The target is a GNAT family N-acetyltransferase from Cohnella.

Target sequence: MNNEELPILTLTPMTEQDGQAICDWRYPPPYELFKWPTWAWMVENDREFADPDLRREQFLSTRIRNTGELVGYVQLFPMDRTLRIGMGLHPEYCDRGLGTILTKLVVEEAQRRRPEAEVDLEVEQWNTRAIRVYEKSGFAKTDSYTRKATHGTVSLFVMVWREE

Starting nanobody, numbered sequentially along its chain: QVQLQESGGGLVQAGGSLRLSCAASGSDISRSKLGWYRQAPGKEREFVATINNDTKARYADSVKGRFTISRDNAKNTVYLQMNSLKPEDTAVYYCAVLGFGHSFAGELDDYWGQGTQVTVSS

The predicted pose of the binder on its target:
Amino acid sequence: MNNEELPILTLTPMTEQDGQAICDWRYPPPYELFKWPTWAWMVENDREFADPDLRREQFLSTRIRNTGELVGYVQLFPMDRTLRIGMGLHPEYCDRGLGTILTKLVVEEAQRRRPEAEVDLEVEQWNTRAIRVYEKSGFAKTDSYTRKATHGTVSLFVMVWREE
Amino acid sequence: QVQLQESGGGLVQAGGSLRLSCAASGSDISRSKLGWYRQAPGKEREFVATINNDTKARYADSVKGRFTISRDNAKNTVYLQMNSLKPEDTAVYYCAVLGFGHSFAGELDDYWGQGTQVTVSS
């Protein structure tokens, strides 16, 4: 993607077709773990946005406003006093300045849904690209920890959004 | 961070019943989707049952009508009632907190228990 213009992004309800497309995205090293399983597997295992209730409640698609092209997704996961956010961009739109734009949109939506909640995220400590995006978007590291995951031990930062 | 502790596995004769429990600590799981999965020797881990943040449950076809998933949010615990057990149900059973948001991960790093062995003798 060239840098001539940054598109305007919108958050829209995620459709089943959007979920199917997202499950086909494949990321280059070292980001291979960011792929989703196949749509069929997601449906069979009742996972995430393949569950229509979770899709409606927690997931939004990210689109380029004037073309409607699907370029990303977000998740807003309610916790006790926190709204935890997650997001991803289509592989071809990574490293093009869209991460900061998307992150700010997600924070705005999180504040709209739960204005009293703290907005946070988790990020793997090796993922310096994403950490830079979140720092530019107003997030600061507040904690770190290690946990066991399906694919081995993962070290994480917790980052919290700070009001300007 | 969530820690999951499973109990209730064991050896049972075909046709028998077991109730698995999975207690969570370190986080409130009342808003989370929860699940049970199982892994037989030499096979991949497979879906058994899920429950949303309330009472809506979904089951694999192989266990439908025999297994019941439930939750007790006050105890931060998920259960799997297994009736009419068959030798084919022999597996390690894992509980999980599902859909725990990650800002970048499309492939989910769920929180899993250590598993509990269920063995159904013929």

All structures and changes in binding described here are computed predictions, not experimental observations.

What happens when the binder is mutated from G to P at position 106 and from D to Y at position 109? Both sit in CDR3. G106 shares a backbone hydrogen bond with target F34, while D109 touches target A149, bonds through its backbone to target R147 and lies near the like-charged target E124.

Result: The pair is predicted to be advantageous and becomes the template, the design on which further variants are built. P106 rests against target F34, K35 and W36, and Y109 against target W36 and E48. Added packing and relief of charge repulsion may both help, though neither mutation is tested alone.

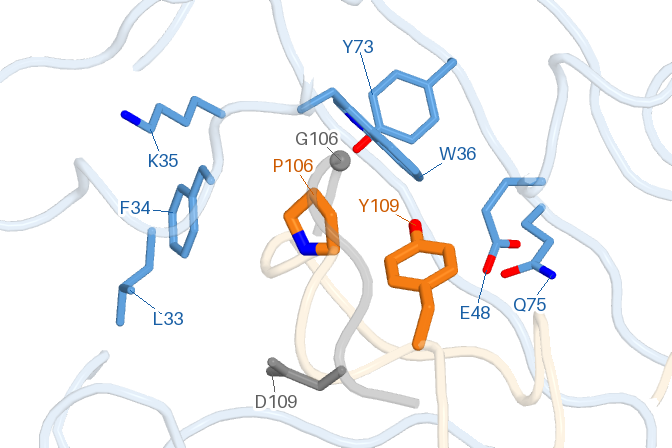
G to P at 106 and D to Y at 109 near target F34, W36 and E48, with the old binder laid onto the new pose, old side chains gray, new ones orange and target residues blue. The close-ups each come from a single predicted structure, whose polar contacts are dashed; only those that persist from model to model count as bonds in the text.

What does A to S at position 105 do? This CDR3 alanine lies against target F34.

Result: The mutation is predicted to be advantageous and joins the template. S105 forms a hydrogen bond with target E124, which suggests that a small hydroxyl group suits this acidic neighbor better than a methyl group does.

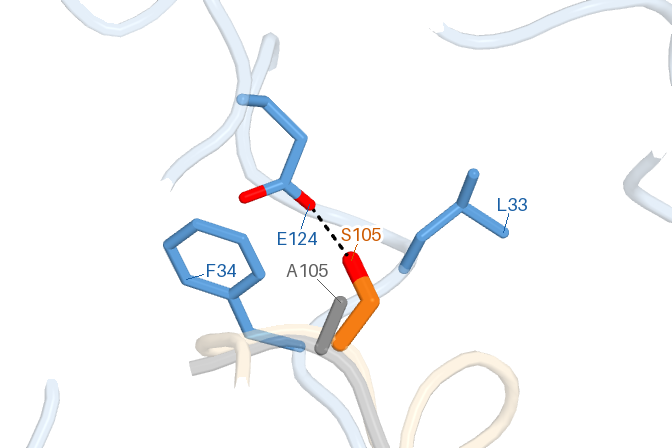
A to S at 105, with target L33, F34 and E124.

How does the binder respond to L to F at position 108? The CDR3 leucine packs against target E124, R147 and V154, and its backbone bonds to that arginine.

Result: This variant is predicted to be severely damaging, so the template keeps leucine. F108 gives up those contacts and only grazes target T150. The larger, rigid ring probably cannot fit where the branched side chain sits.

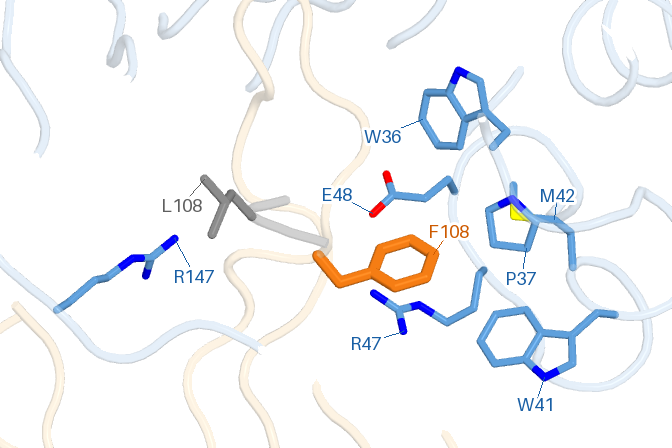
L to F at 108, with target W36, R47, E48 and R147.

What if G to P at position 99 accompanies L to F at position 108? In CDR3, G99 lightly brushes target E48, Q75 and F77, while L108 lies against target E124, R147 and V154.

Result: The combination is predicted to be severely damaging and is dropped. P99 makes only faint contact with target R47 and E48, and F108 settles against target T150 and H151. Losing the leucine's contacts could be explanation enough, so the effect of proline remains unclear.

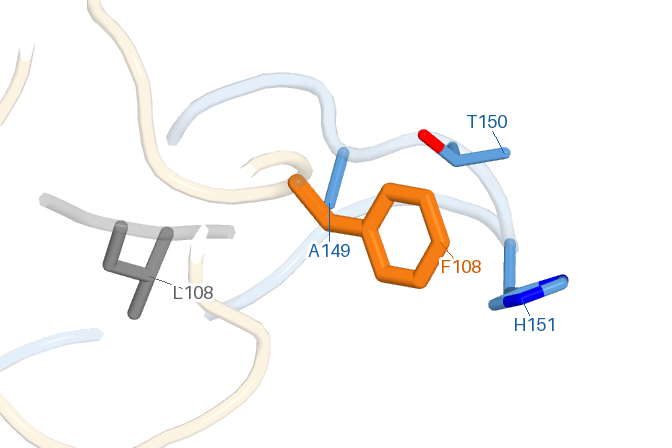
L to F at 108 near target A149, T150 and H151, with the old binder laid onto the new pose.

What comes of D to F at position 54 with R to N at position 58, both in CDR2? D54 has no lasting contact with the target, whereas R58 forms salt bridges with target D46, D51 and D53.

Result: Together they are predicted to be damaging, and the template stands. F54 finds no steady partner either. N58 touches and hydrogen bonds to target D46, but cannot form salt bridges. Removing a positive charge beside this acidic patch is the likelier cause.

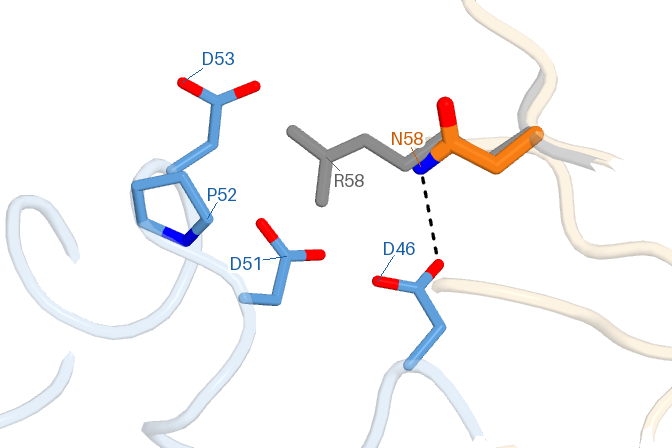
R to N at 58, with target D46, D51 and D53.

How does R to N at position 58 fare alongside F to P at position 100? R58 pairs with target D46, D51 and D53, and F100 in CDR3 leans on target F77 and M79.

Result: This pair is predicted to be damaging and is not kept. N58 again bonds to target D46, while P100 retains target F77 but loses M79. Both the missing charge and the smaller hydrophobic surface may contribute.

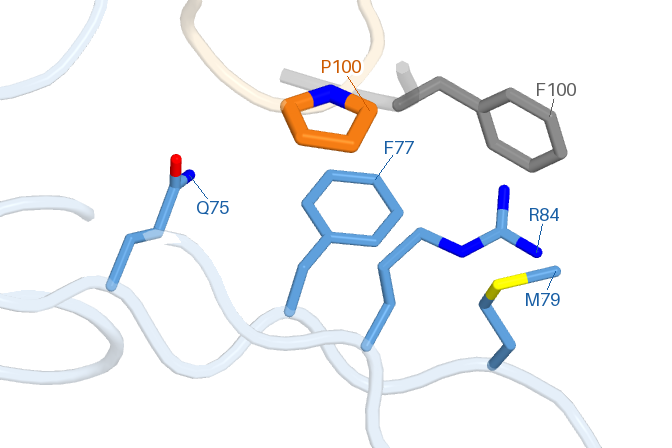
F to P at 100, with target Q75, F77, M79 and R84.

What is the effect of E to S at position 107 and Y to I at position 109? In CDR3, E107 touches target A149 and hydrogen bonds to target T150, while Y109 spans target W36, E48, F59 and Q75.

Result: The variant is predicted to be strongly damaging and is set aside. S107 bonds instead to the backbone of target L33, and I109 keeps only target E48. Binder L108 also stops packing against target R147, so the loop seems to lose support on both sides.

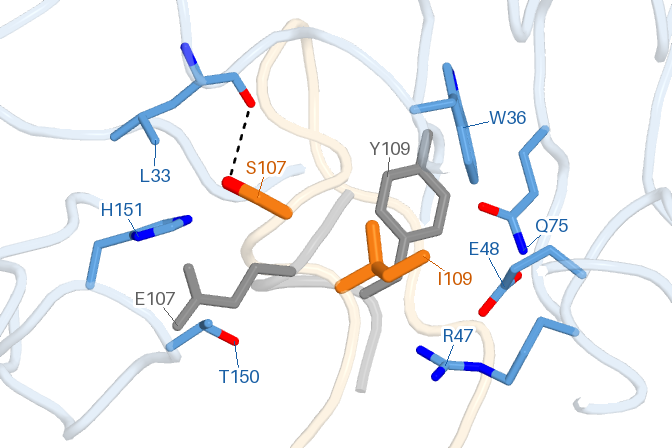
E to S at 107 and Y to I at 109, with target L33, W36, E48 and T150.

What about P to L at position 106 with D to A at position 110? P106 rests on target F34, K35 and W36. D110, also in CDR3, forms a salt bridge with target R47, sits near the like-charged target E48 and bonds through its backbone to target R147.

Result: These mutations are predicted to be damaging, leaving the template unchanged. L106 contacts target W36 and P37, and A110 keeps just the backbone bond. The lost salt bridge and proline packing may outweigh any relief from repulsion.

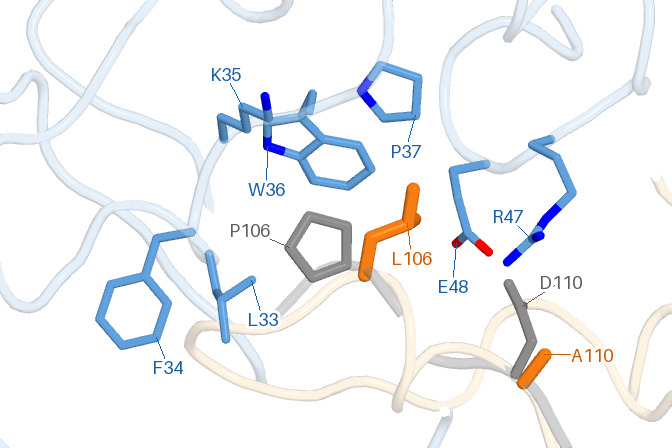
P to L at 106 and D to A at 110, with target F34, W36, P37 and R47.

What follows from S to Y at position 32? This CDR1 serine only skims target F77.

Result: Tyrosine is predicted to be damaging here, and serine stays. Y32 does pack against target F77, but contacts elsewhere disappear, including those of binder P106 with target K35 and binder Y109 with target F59. Making room for the ring may disturb the fit at a distance.

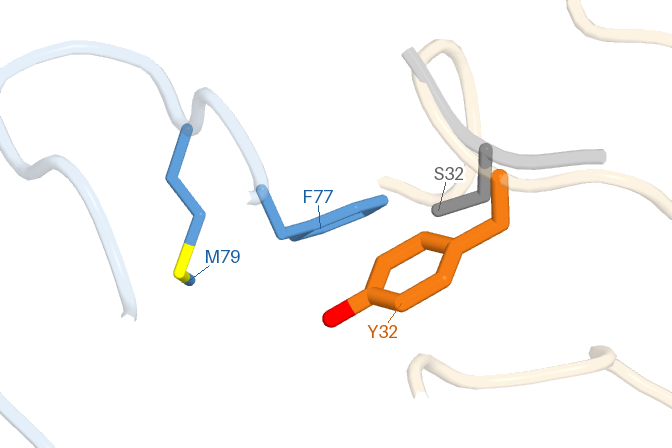
S to Y at 32, with target F77 and M79.

How does H to L at position 102 affect the design? The CDR3 histidine makes only glancing contact with target Q75, G86 and E122.

Result: The mutation is predicted to be tolerated, with essentially no change, and is not adopted. L102 just reaches target E122. Exchanging one loosely engaged side chain for another plausibly costs little.

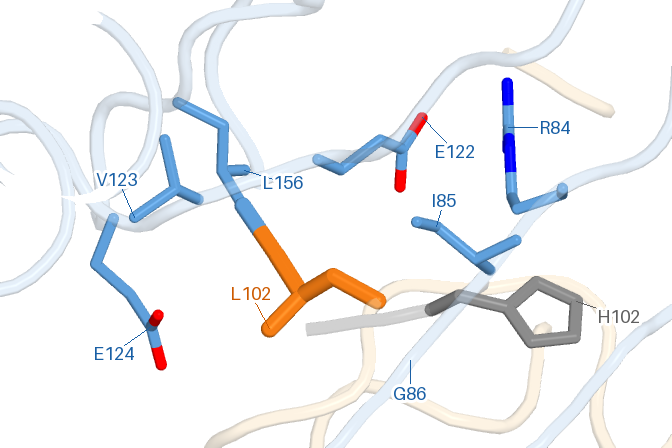
H to L at 102, with target R84, G86 and E122.

And H to F at position 102? The starting point is the same histidine, lightly touching target Q75, G86 and E122.

Result: Phenylalanine is predicted to be tolerated, about level with the template, which keeps histidine. F102 packs against target E122, V123, E124 and L156. The contacts do not explain why this extra packing brings no benefit.

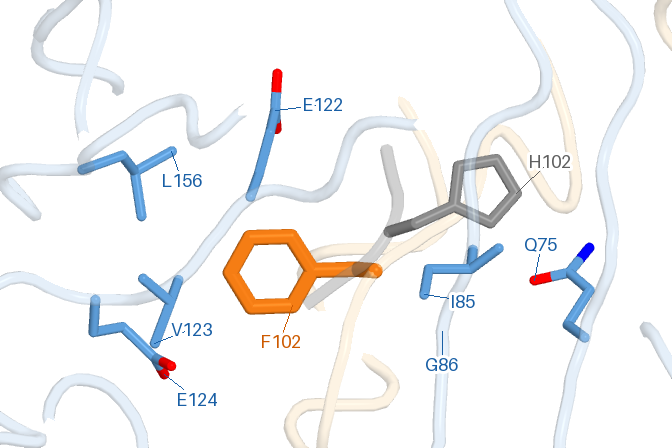
H to F at 102, with target E122, V123, E124 and L156.

What happens with L to D at position 108 and Y to L at position 111? L108 lies against target E124, R147 and V154. Y111, at the end of CDR3, hydrogen bonds to target Y145 and R147 and rests on that arginine.

Result: The pair is predicted to be severely damaging and is discarded. D108 keeps a backbone bond to target R147 and reaches target A149 and T150, but brings a negative charge close to target E124. L111 hardly meets target R147. Repulsion and the loss of the tyrosine's contacts are both plausible causes.

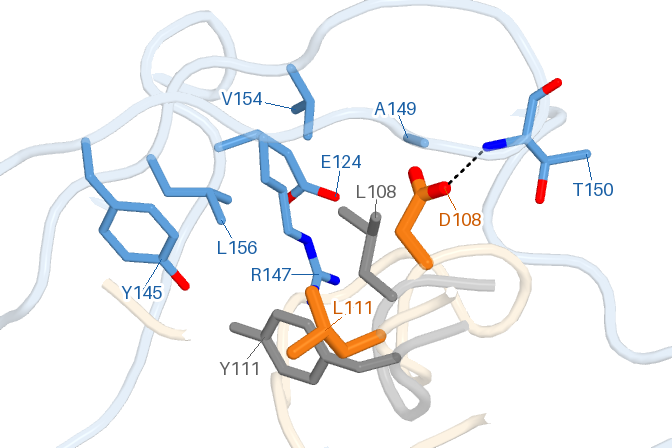
L to D at 108 and Y to L at 111, with target E124, Y145, R147 and T150.

How does the binder take H to W at position 102 with Y to I's smaller counterpart, Y to V at position 109? H102 brushes target Q75, G86 and E122, while Y109 packs against target W36, E48, F59 and Q75.

Result: This variant is predicted to be strongly damaging, and the template holds. W102 reaches target W36 and Y73, but V109 scarcely touches target E48. The parallel with isoleucine at 109 points to the missing tyrosine ring, although the bulky tryptophan may share the blame.

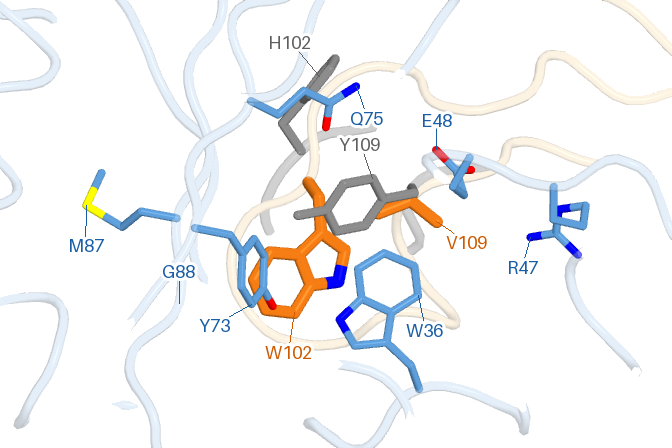
H to W at 102 and Y to V at 109, with target W36, E48, Y73 and Q75.

What do R to Y at position 31 and S to G at position 103 bring? R31 in CDR1 touches target M79 and forms a salt bridge with target D80. S103 in CDR3 grazes target E122 and E124.

Result: The combination is predicted to be advantageous, and both mutations enter the template. Y31 packs against target F77, M79 and D80. G103 still makes little contact, but nearby, binder F100 and H102 gain backbone hydrogen bonds to target R84 and E122, respectively. The ring may cover this partly hydrophobic patch better, and glycine may let the loop settle, but their shares cannot be separated.

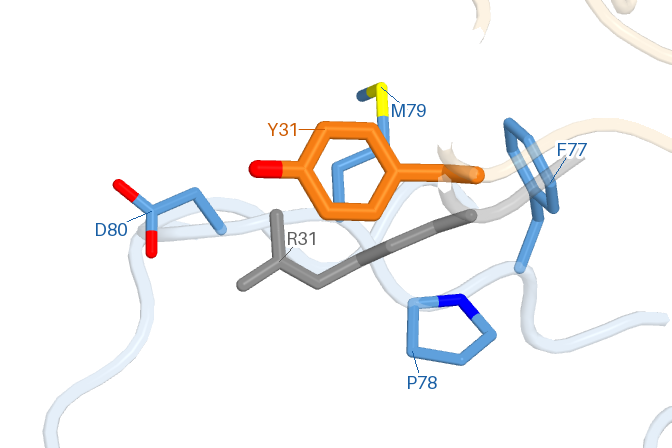
R to Y at 31, with target F77, P78, M79 and D80.

What is the outcome of P to R at position 106 with Y to E at position 111? P106 sits against target F34, K35 and W36, and Y111 both packs against and hydrogen bonds to target R147.

Result: The mutations are predicted to be damaging and are not carried forward. R106 bonds to the backbone of target F34 and contacts target W36 and Y73, while E111 forms a salt bridge with target R147. However, the binder shifts, and its F100 loses the backbone bond to target R84. The new pairings may come at the expense of the overall fit.

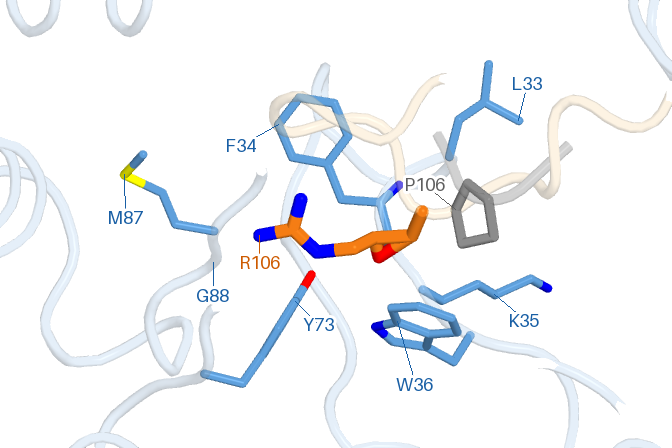
P to R at 106, with target F34, W36 and Y73.

What does R to S at position 58 do on its own? In the current template, this CDR2 arginine lies against target D46 and forms a salt bridge with it.

Result: Serine is predicted to be damaging, so arginine remains. S58 is almost out of reach of target D46. In line with both asparagine variants, this suggests that the acidic patch favors a long, positively charged side chain.

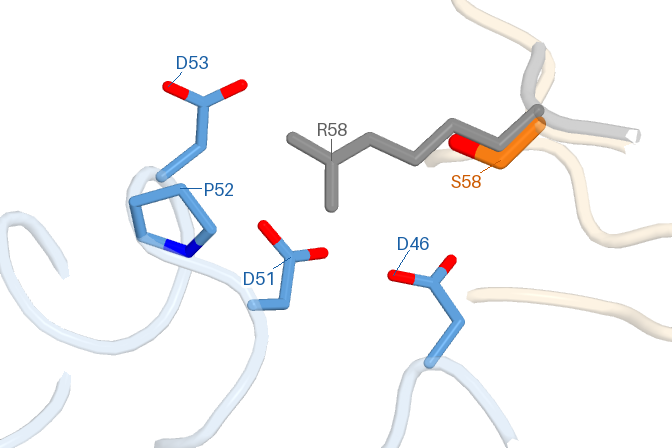
R to S at 58, with target D46, D51 and D53.

How do G to L at position 99 and Y to N at position 111 fare? G99 skims target E48 and F77, while Y111 rests on target R147 and hydrogen bonds to it.

Result: The variant is predicted to be severely damaging and is not kept. L99 only brushes target E48, and N111 retains a hydrogen bond to target R147 without the packing. The binder changes position, and its Y31 loses contact with target F77. Position 99 may have little room for a side chain, or the ring at 111 may be needed, or both.

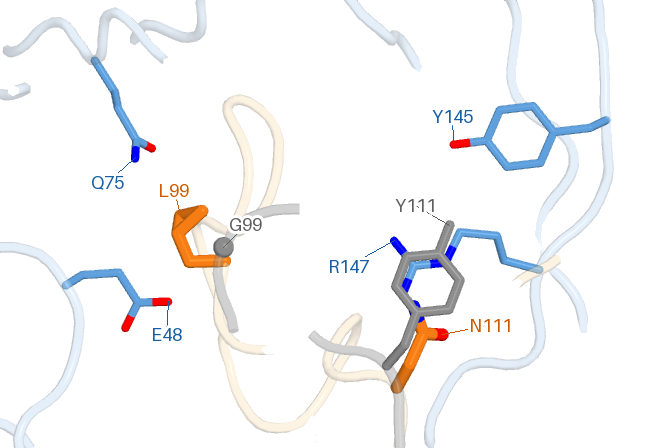
G to L at 99 and Y to N at 111, with target E48, Q75, Y145 and R147.

Which design comes out best overall? It is the template carrying R to Y at position 31, S to G at 103, A to S at 105, G to P at 106 and D to Y at 109. Together these are predicted to be highly advantageous over the starting nanobody, and the interface is modelled with confidence.

Final sequence: QVQLQESGGGLVQAGGSLRLSCAASGSDISYSKLGWYRQAPGKEREFVATINNDTKARYADSVKGRFTISRDNAKNTVYLQMNSLKPEDTAVYYCAVLGFGHGFSPELYDYWGQGTQVTVSS

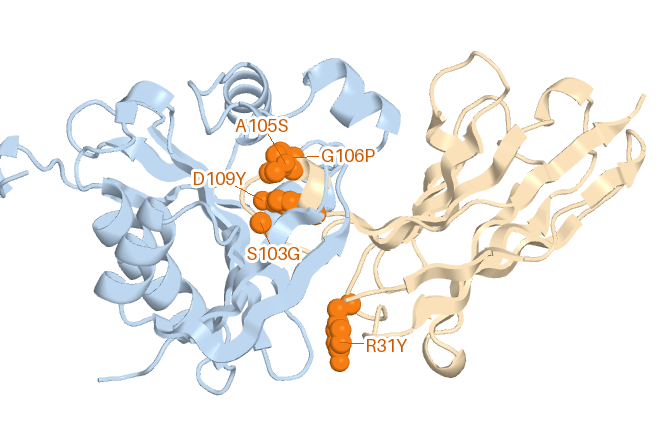
The whole final complex, with the target pale blue, the binder pale orange and the side chains that differ from the start as orange spheres.

What does this target want from a binder? The predictions favor an interface carried largely by CDR3. They favor proline at 106 against target F34 to W36, leucine at 108 against target E124 and R147, and tyrosines at 109, beside target W36 and E48, and at 111, on target R147. Small residues suit 103 and 105, near target E124. Of these preferences, only serine at 105 and leucine at 108 rest on single mutations. Binder F100 and F104 add hydrophobic packing, E107 bonds to target T150, and D110 pairs with target R47. Position 102 appears more permissive, accepting leucine or phenylalanine in an earlier template.

Outside CDR3, the predictions favor positive charge facing target D46, D51 and D53, supplied by binder K33, K56 and R58, though only the arginine is tested. The favored design also sets an aromatic ring at 31 against target F77 and M79.

The predictions disfavor phenylalanine at 108, tyrosine at 32 and short neutral residues at 58. Paired mutations also argue, less directly, against an acid at 108, smaller aliphatic residues at 109, and replacing glycine at 99, proline at 106 or tyrosine at 111. A new local contact is not enough to improve predicted binding when the rest of the interface loses its fit.